Engineer: The site on the Roseburia RNA polymerase sigma factor sigM is largely helical and mixes greasy side chains with charged ones. How can a nanobody cover the first kind without stranding the second?

The target is: MNKQLLEHYIEAYGTDIYSFCIRLTQNRELAEELYQDTFLAMCEKEDWKEEENVKSYLLGITIKLWQNRKRKFAWRKRIAAEIPLSKEQGLEAFSADENLEQHMVSKEEQEAVWKAVYKLPEQLRIVILLYYMEDFKVAEIAEKLSLSISNVKSKLMRARRYLKQELEDFII

The starting nanobody is: QLQLVESGGGLVQAGGSMRLSCAASRNIDLYYMGWHRQAPGKQRELVAKILFSSTNYADSVKGRFTISRDNTKNTVYLQMNSLKVEDTAVYYCAAYDLLNGQDYWGQGTQVTVSS

Predicted complex (target, then binder):
Amino acid sequence: MNKQLLEHYIEAYGTDIYSFCIRLTQNRELAEELYQDTFLAMCEKEDWKEEENVKSYLLGITIKLWQNRKRKFAWRKRIAAEIPLSKEQGLEAFSADENLEQHMVSKEEQEAVWKAVYKLPEQLRIVILLYYMEDFKVAEIAEKLSLSISNVKSKLMRARRYLKQELEDFII
Amino acid sequence: QLQLVESGGGLVQAGGSMRLSCAASRNIDLYYMGWHRQAPGKQRELVAKILFSSTNYADSVKGRFTISRDNTKNTVYLQMNSLKVEDTAVYYCAAYDLLNGQDYWGQGTQVTVSS
């Protein structure tokens, strides 16, 4: 993949991928590494063909890297320095509250939601983010995570219950 | 992508009642759901909102309007009682996704209250 095409995809999808990484890992350094490794892995694919849903493809890479994170991070440090990173894009997505003047949710309520999501076990967190944040269907989540549909439904149910308990009395 | 479809609007006499429905295309458990309205020549205003069992209402409709939800049907309702001519507006169903910060809006349904 040439650098001009890579820059195009970073401009088009970088904020979305980084936002997902930051919410999944809740750690800026880990999120930046995961973000960079996602685009690096796409860049290294020699038989790359443009997919109808490039964002879903990128998130598929992100998921695979997250599942194998201990094996991959040390190897990729040298290569990742060559990929442009827009930290401003990720920070803006992380601070989406500035649009709340016309919304139903206050800044304090939104902060409570993010805190509650952080407390979820990782296996529940990724499923809830894919379903509600990235709008994946249950079958797509099952495929991307190599889980049964029943397992994904169970994890969604548990994540919803946890978040309801954490948030119900706070959000009035 | 979440889609919202309102129904139940129409013409009603002052003092009457009407129930609006908003059907959602996905599970709405983690959406802050609400109703807004826009009268001719005025800005859109929040009427009622609901998250889980918590509800909130605009002062102009307290005691007359009730918001509710049925998560098994992915549907939100607005029960409007003791309707007044000033309640005449286009009513919009709205949702706020707690995890991605996106707003979703229905197409609106007209409510007209005649004297």

Analyst: Every structure and binding outcome here is a computer prediction, not a measurement. Numbering is sequential along each chain, with no antibody scheme. Each trial edits the parent, the best binder so far.

Engineer: Suppose someone swaps in G34L in CDR1. Is that an upgrade?

Analyst: Yes, a predicted upgrade, and it becomes the parent. Glycine only grazes target M104, whereas leucine packs against it, plausibly burying more greasy surface. The pose also shifts.

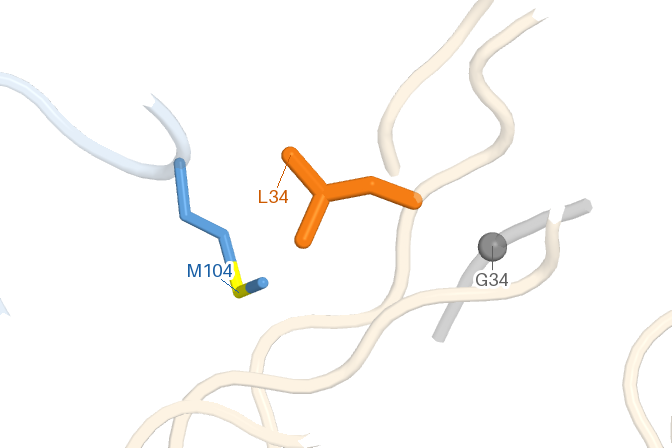
G34L beside target M104, with the old residue gray, the new orange and the target blue. Each close-up shows one of several predicted models, with close polar atoms joined by dashes; a bond that most other predictions lack is treated as absent in the text.

Engineer: True or false: F52H in CDR2 changes binding very little.

Analyst: False; predicted binding deteriorates sharply. Phenylalanine lies against target L163, K164 and E168, histidine against K164 and L167. A more polar ring probably suits this helix face less well.

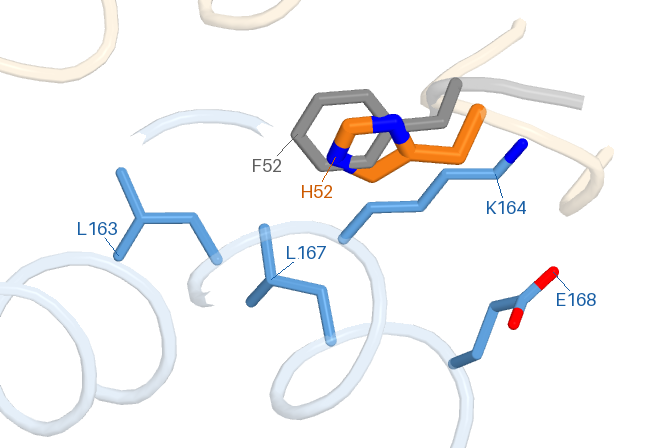
F52H with target L163, K164, L167 and E168.

Engineer: Gain, loss or no change from D103F in CDR3?

Analyst: Essentially no predicted change, so the parent stays. Both side chains rest on target M104, and the ring finds no new partner.

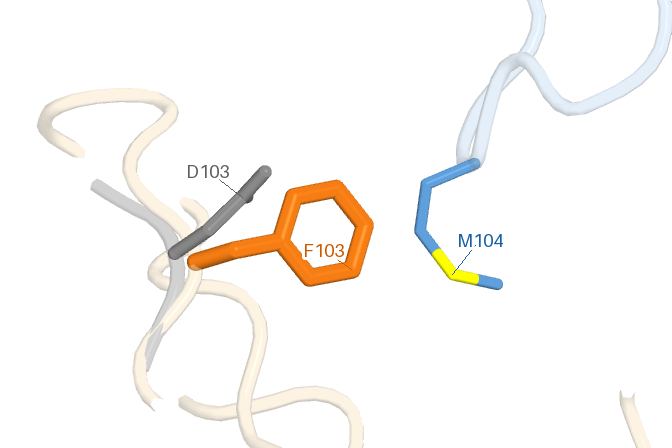
D103F beside target M104, with the old binder laid onto the new pose.

Engineer: What is the impact of Y32K with F52S?

Analyst: Predicted binding strength decreases. In CDR1, lysine forms a salt bridge with target E109 but gives up tyrosine's packing against V105 and I171. Serine hardly reaches target K164 and E168. Lost packing at either position could be responsible.

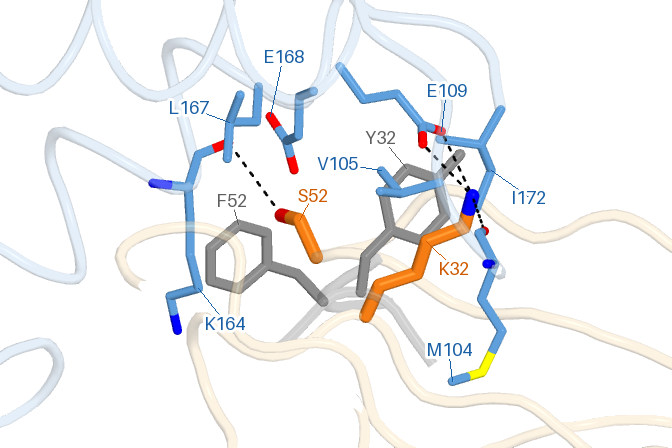
Y32K and F52S with target M104, V105, E109, K164 and E168.

Engineer: Would D29L with D103T be an upgrade?

Analyst: Yes, a computed upgrade, and both carry forward. In CDR1, leucine keeps contact with target R160 but loses Y132, while threonine leaves target M104 to hydrogen-bond with H103. The pose shifts too, and neither edit can take sole credit.

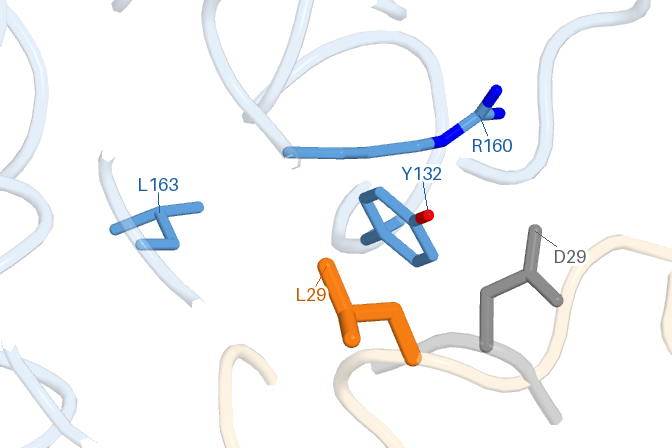
D29L with target Y132, R160 and L163.

Engineer: True or false: L99G in CDR3 makes little difference.

Analyst: False; modelled binding deteriorates greatly. Leucine nestles against target W114, Y132 and M133, and with glycine no reliable pose emerges. That suggests a hydrophobic anchor.

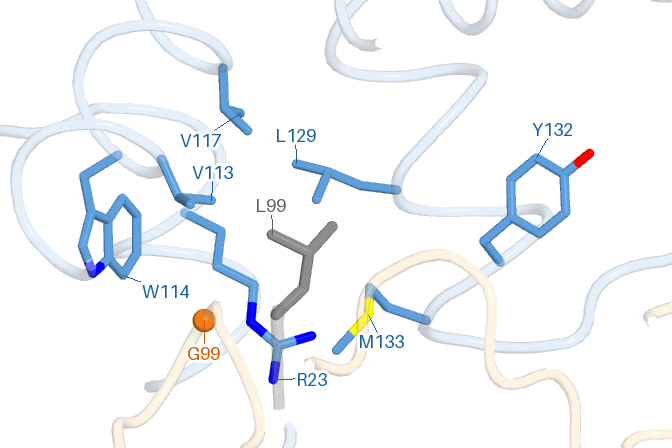
L99G with target V113, W114, Y132 and M133.

Engineer: Gain, loss or no change from R26N with Y32D, both in CDR1?

Analyst: A large predicted loss. Arginine hydrogen-bonds to the backbone of target Y131 and F136, while the shorter asparagine just brushes Y131. Aspartate keeps target V105 but loses the hydrogen bond to E109, which may repel it.

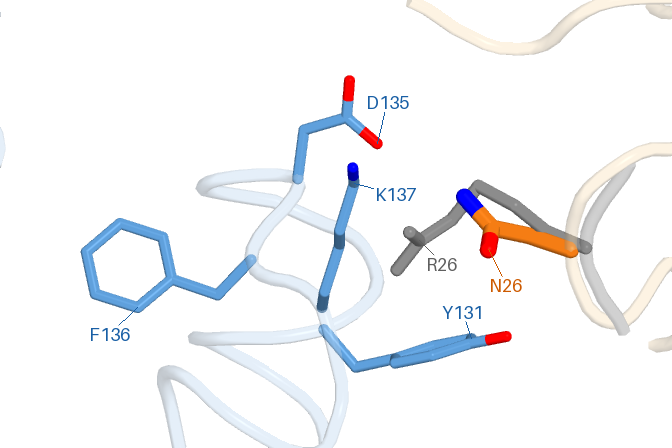
R26N with target Y131, D135, F136 and K137.

Engineer: How does L99H affect binding strength?

Analyst: It drops steeply in the prediction. Leucine's contacts with target W114, Y132 and M133 give way to an uncertain pose. Taken with glycine, this suggests the patch needs greasy character as well as bulk.

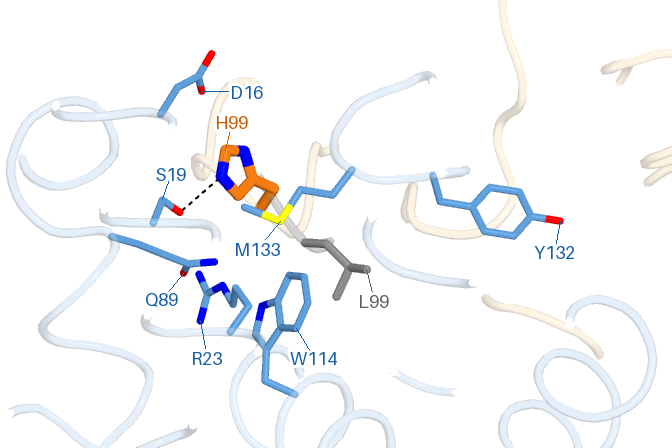
L99H with target W114, Y132 and M133.

Engineer: Suppose R26L and Y32F go in together. An upgrade?

Analyst: No, a large predicted downgrade, with no dependable pose. Leucine cannot make arginine's hydrogen bonds to the target backbone, and phenylalanine lacks a hydroxyl for target E109. Either loss may matter.

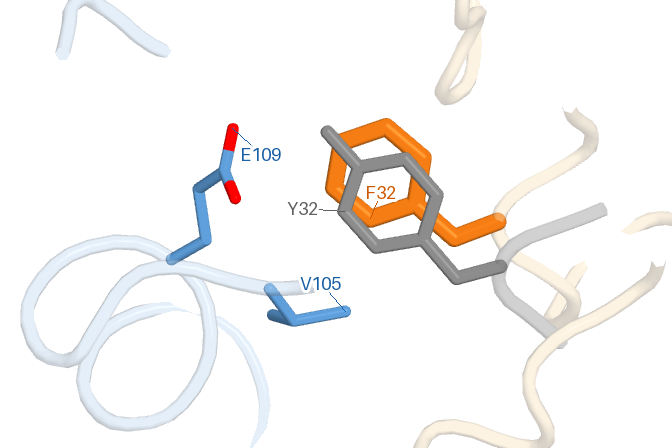
Y32F with target V105 and E109.

Engineer: True or false: L30M in CDR1 with L98N in CDR3 changes little.

Analyst: False; computed binding deteriorates badly. Methionine keeps target Y132 and L163. Asparagine still meets target V113, but the backbone hydrogen bond to Q110 goes, as does binder Y32's bond to target E109. A polar amide beside valine may be costly, though the edits aren't separated.

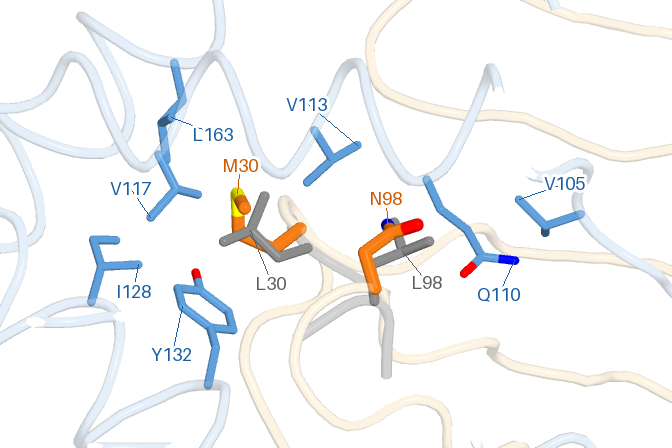
L30M and L98N with target Q110, V113, Y132 and L163.

Engineer: Gain, loss or no change from L30D with D97E?

Analyst: A heavy predicted loss. Aspartate gains a salt bridge to target R160 and a hydrogen bond to Y132, but loses L163. In CDR3, D97 sits near the like-charged target D135, and glutamate only skims Y132. The pose shifts and binder R26 loses contacts, so the new polar bonds apparently fail to compensate.

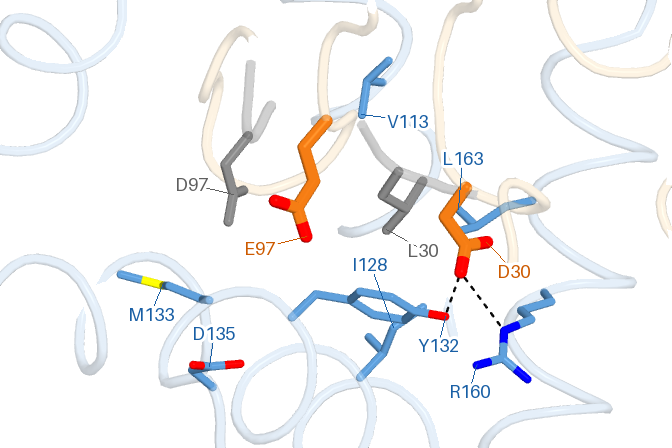
L30D and D97E with target Y132, D135, R160 and L163.

Engineer: Identify the impact of Y31M in CDR1 with S54M in CDR2.

Analyst: Expected binding strength decreases greatly. In the parent, Y31 leans on target Y132 and S54 on target I171. The variant has no trustworthy pose, so contacts cannot show which edit hurts.

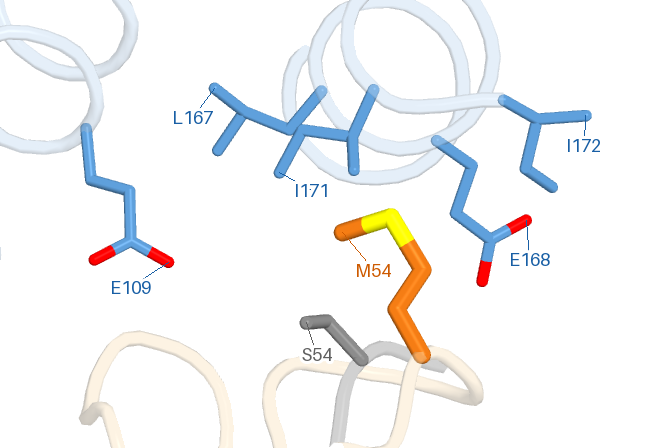
S54M with target L167, E168, I171 and I172.

Engineer: Would Y32R with F52W be an upgrade?

Analyst: No, a severe predicted downgrade, again without a settled pose. Tyrosine fits against target V105 and E109, and phenylalanine against K164, L167 and I171. Longer or bulkier replacements may not fit.

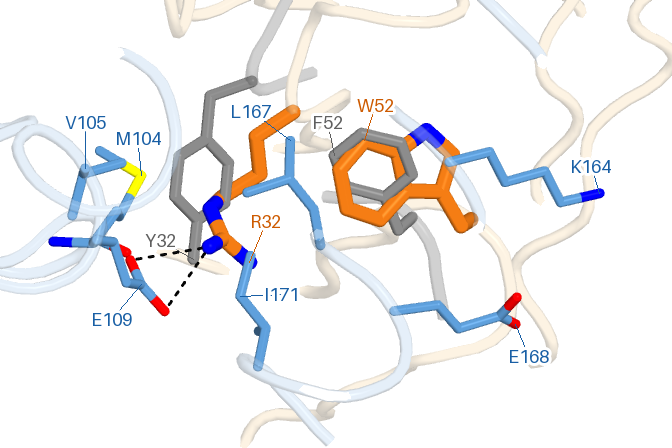
Y32R and F52W with target V105, E109, K164, L167 and I171.

Engineer: True or false: N27F with L30Y in CDR1 leaves binding much the same.

Analyst: False; predicted binding is far poorer and the pose unresolved. Asparagine hydrogen-bonds to target Y132, which phenylalanine's side chain cannot do. Tyrosine may crowd the space where leucine meets target Y132 and L163.

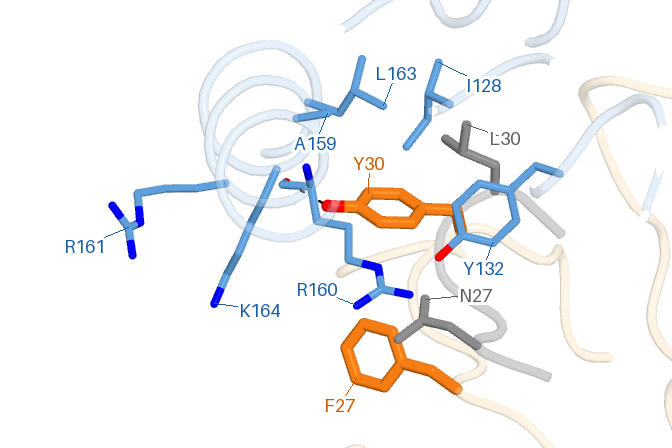
N27F and L30Y with target I128, Y132, R160 and L163.

Engineer: Gain, loss or no change from Y96G with L98I in CDR3?

Analyst: A large computed loss. Glycine gives up tyrosine's packing against target H103 and V105. Isoleucine keeps target V113 but lacks the backbone hydrogen bonds to Q110 and W114, perhaps because the loop sits differently.

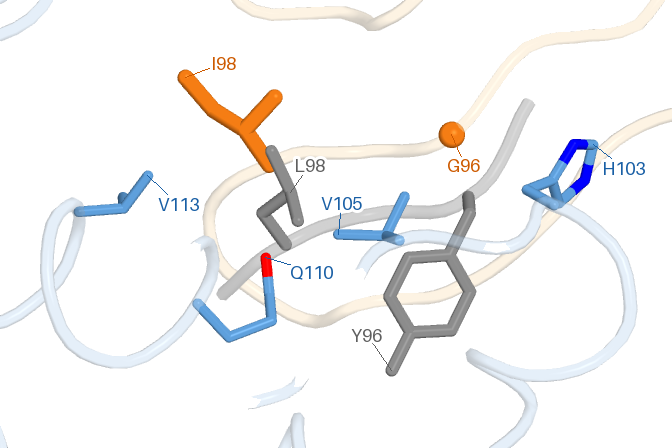
Y96G and L98I with target H103, V105, Q110 and V113.

Engineer: What do L34G and N100D do to binding strength?

Analyst: It is predicted to fall sharply. Glycine removes leucine's packing, now against target H103, undoing an earlier gain. In CDR3, aspartate still touches target M133 but loses the hydrogen bond to its backbone, probably because a carboxylate cannot donate one.

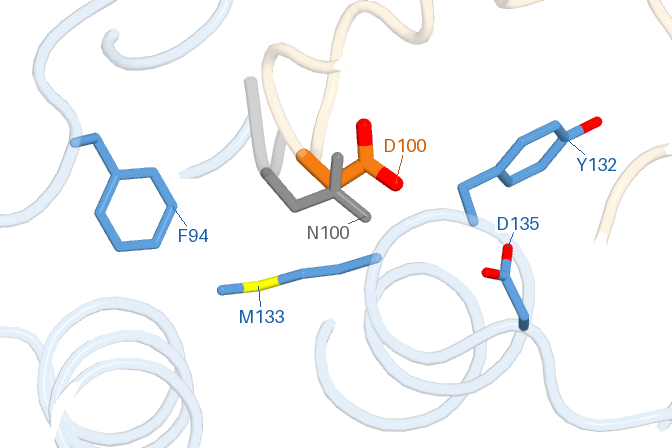
N100D with target Y132, M133 and D135.

Engineer: Suppose someone swaps in L34Q and T103L. Is that an upgrade?

Analyst: Yes, a predicted upgrade, and both are kept. Both positions let go of target H103. Glutamine only grazes target M104, while the new leucine packs against it. Covering that methionine may help, but neither edit is tested alone, and phenylalanine makes the same contact in an earlier parent without benefit.

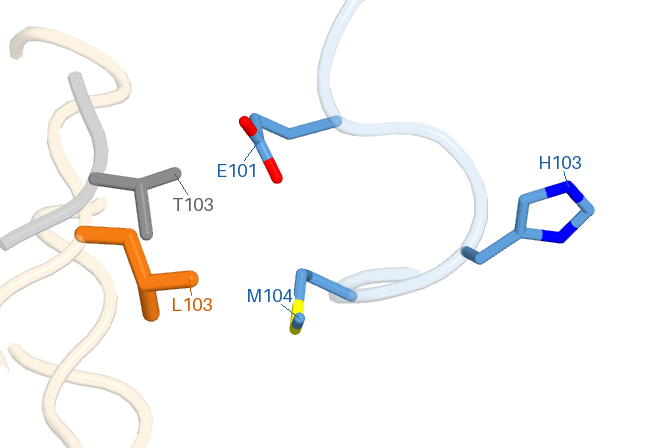
T103L with target E101, H103 and M104.

Engineer: Which design ranks highest overall?

Analyst: The one carrying D29L, G34Q and D103L relative to the start. Its predicted binding is far better, and its interface is confidently modelled.

Its sequence is: QLQLVESGGGLVQAGGSMRLSCAASRNILLYYMQWHRQAPGKQRELVAKILFSSTNYADSVKGRFTISRDNTKNTVYLQMNSLKVEDTAVYYCAAYDLLNGQLYWGQGTQVTVSS

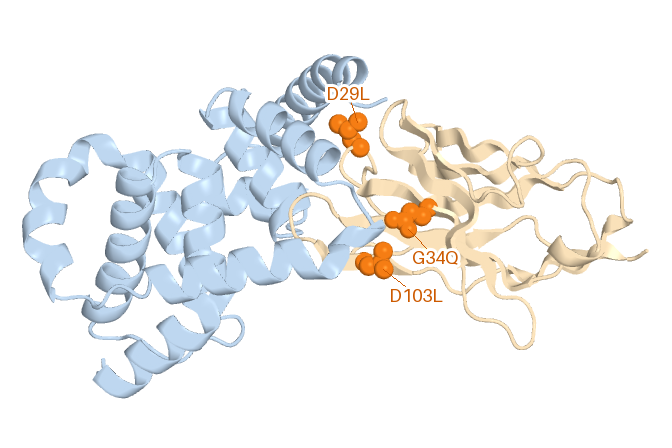
The final complex, with the target pale blue, the binder pale orange and side chains that differ from the start as orange spheres.

Engineer: So what does this target want from a binder?

Analyst: The predictions favor well-fitted hydrophobic side chains, most clearly binder L99 against target W114, Y132 and M133, and binder F52 against target K164 and L167. They also favor a leucine reaching target M104, from binder position 34 or 103.

Paired edits argue, less directly, for leucines at binder positions 29, 30 and 98 and tyrosines at 31 and 96. They likewise favor hydrogen-bond donors: binder R26 and N100 to the target backbone, binder N27 to target Y132, and binder Y32 to target E109.

The predictions disfavor stripping the hydrophobic anchors, making them polar or trading their packing for a salt bridge. Larger rings at binder positions 30 and 52 also look risky, although each appears only alongside another edit.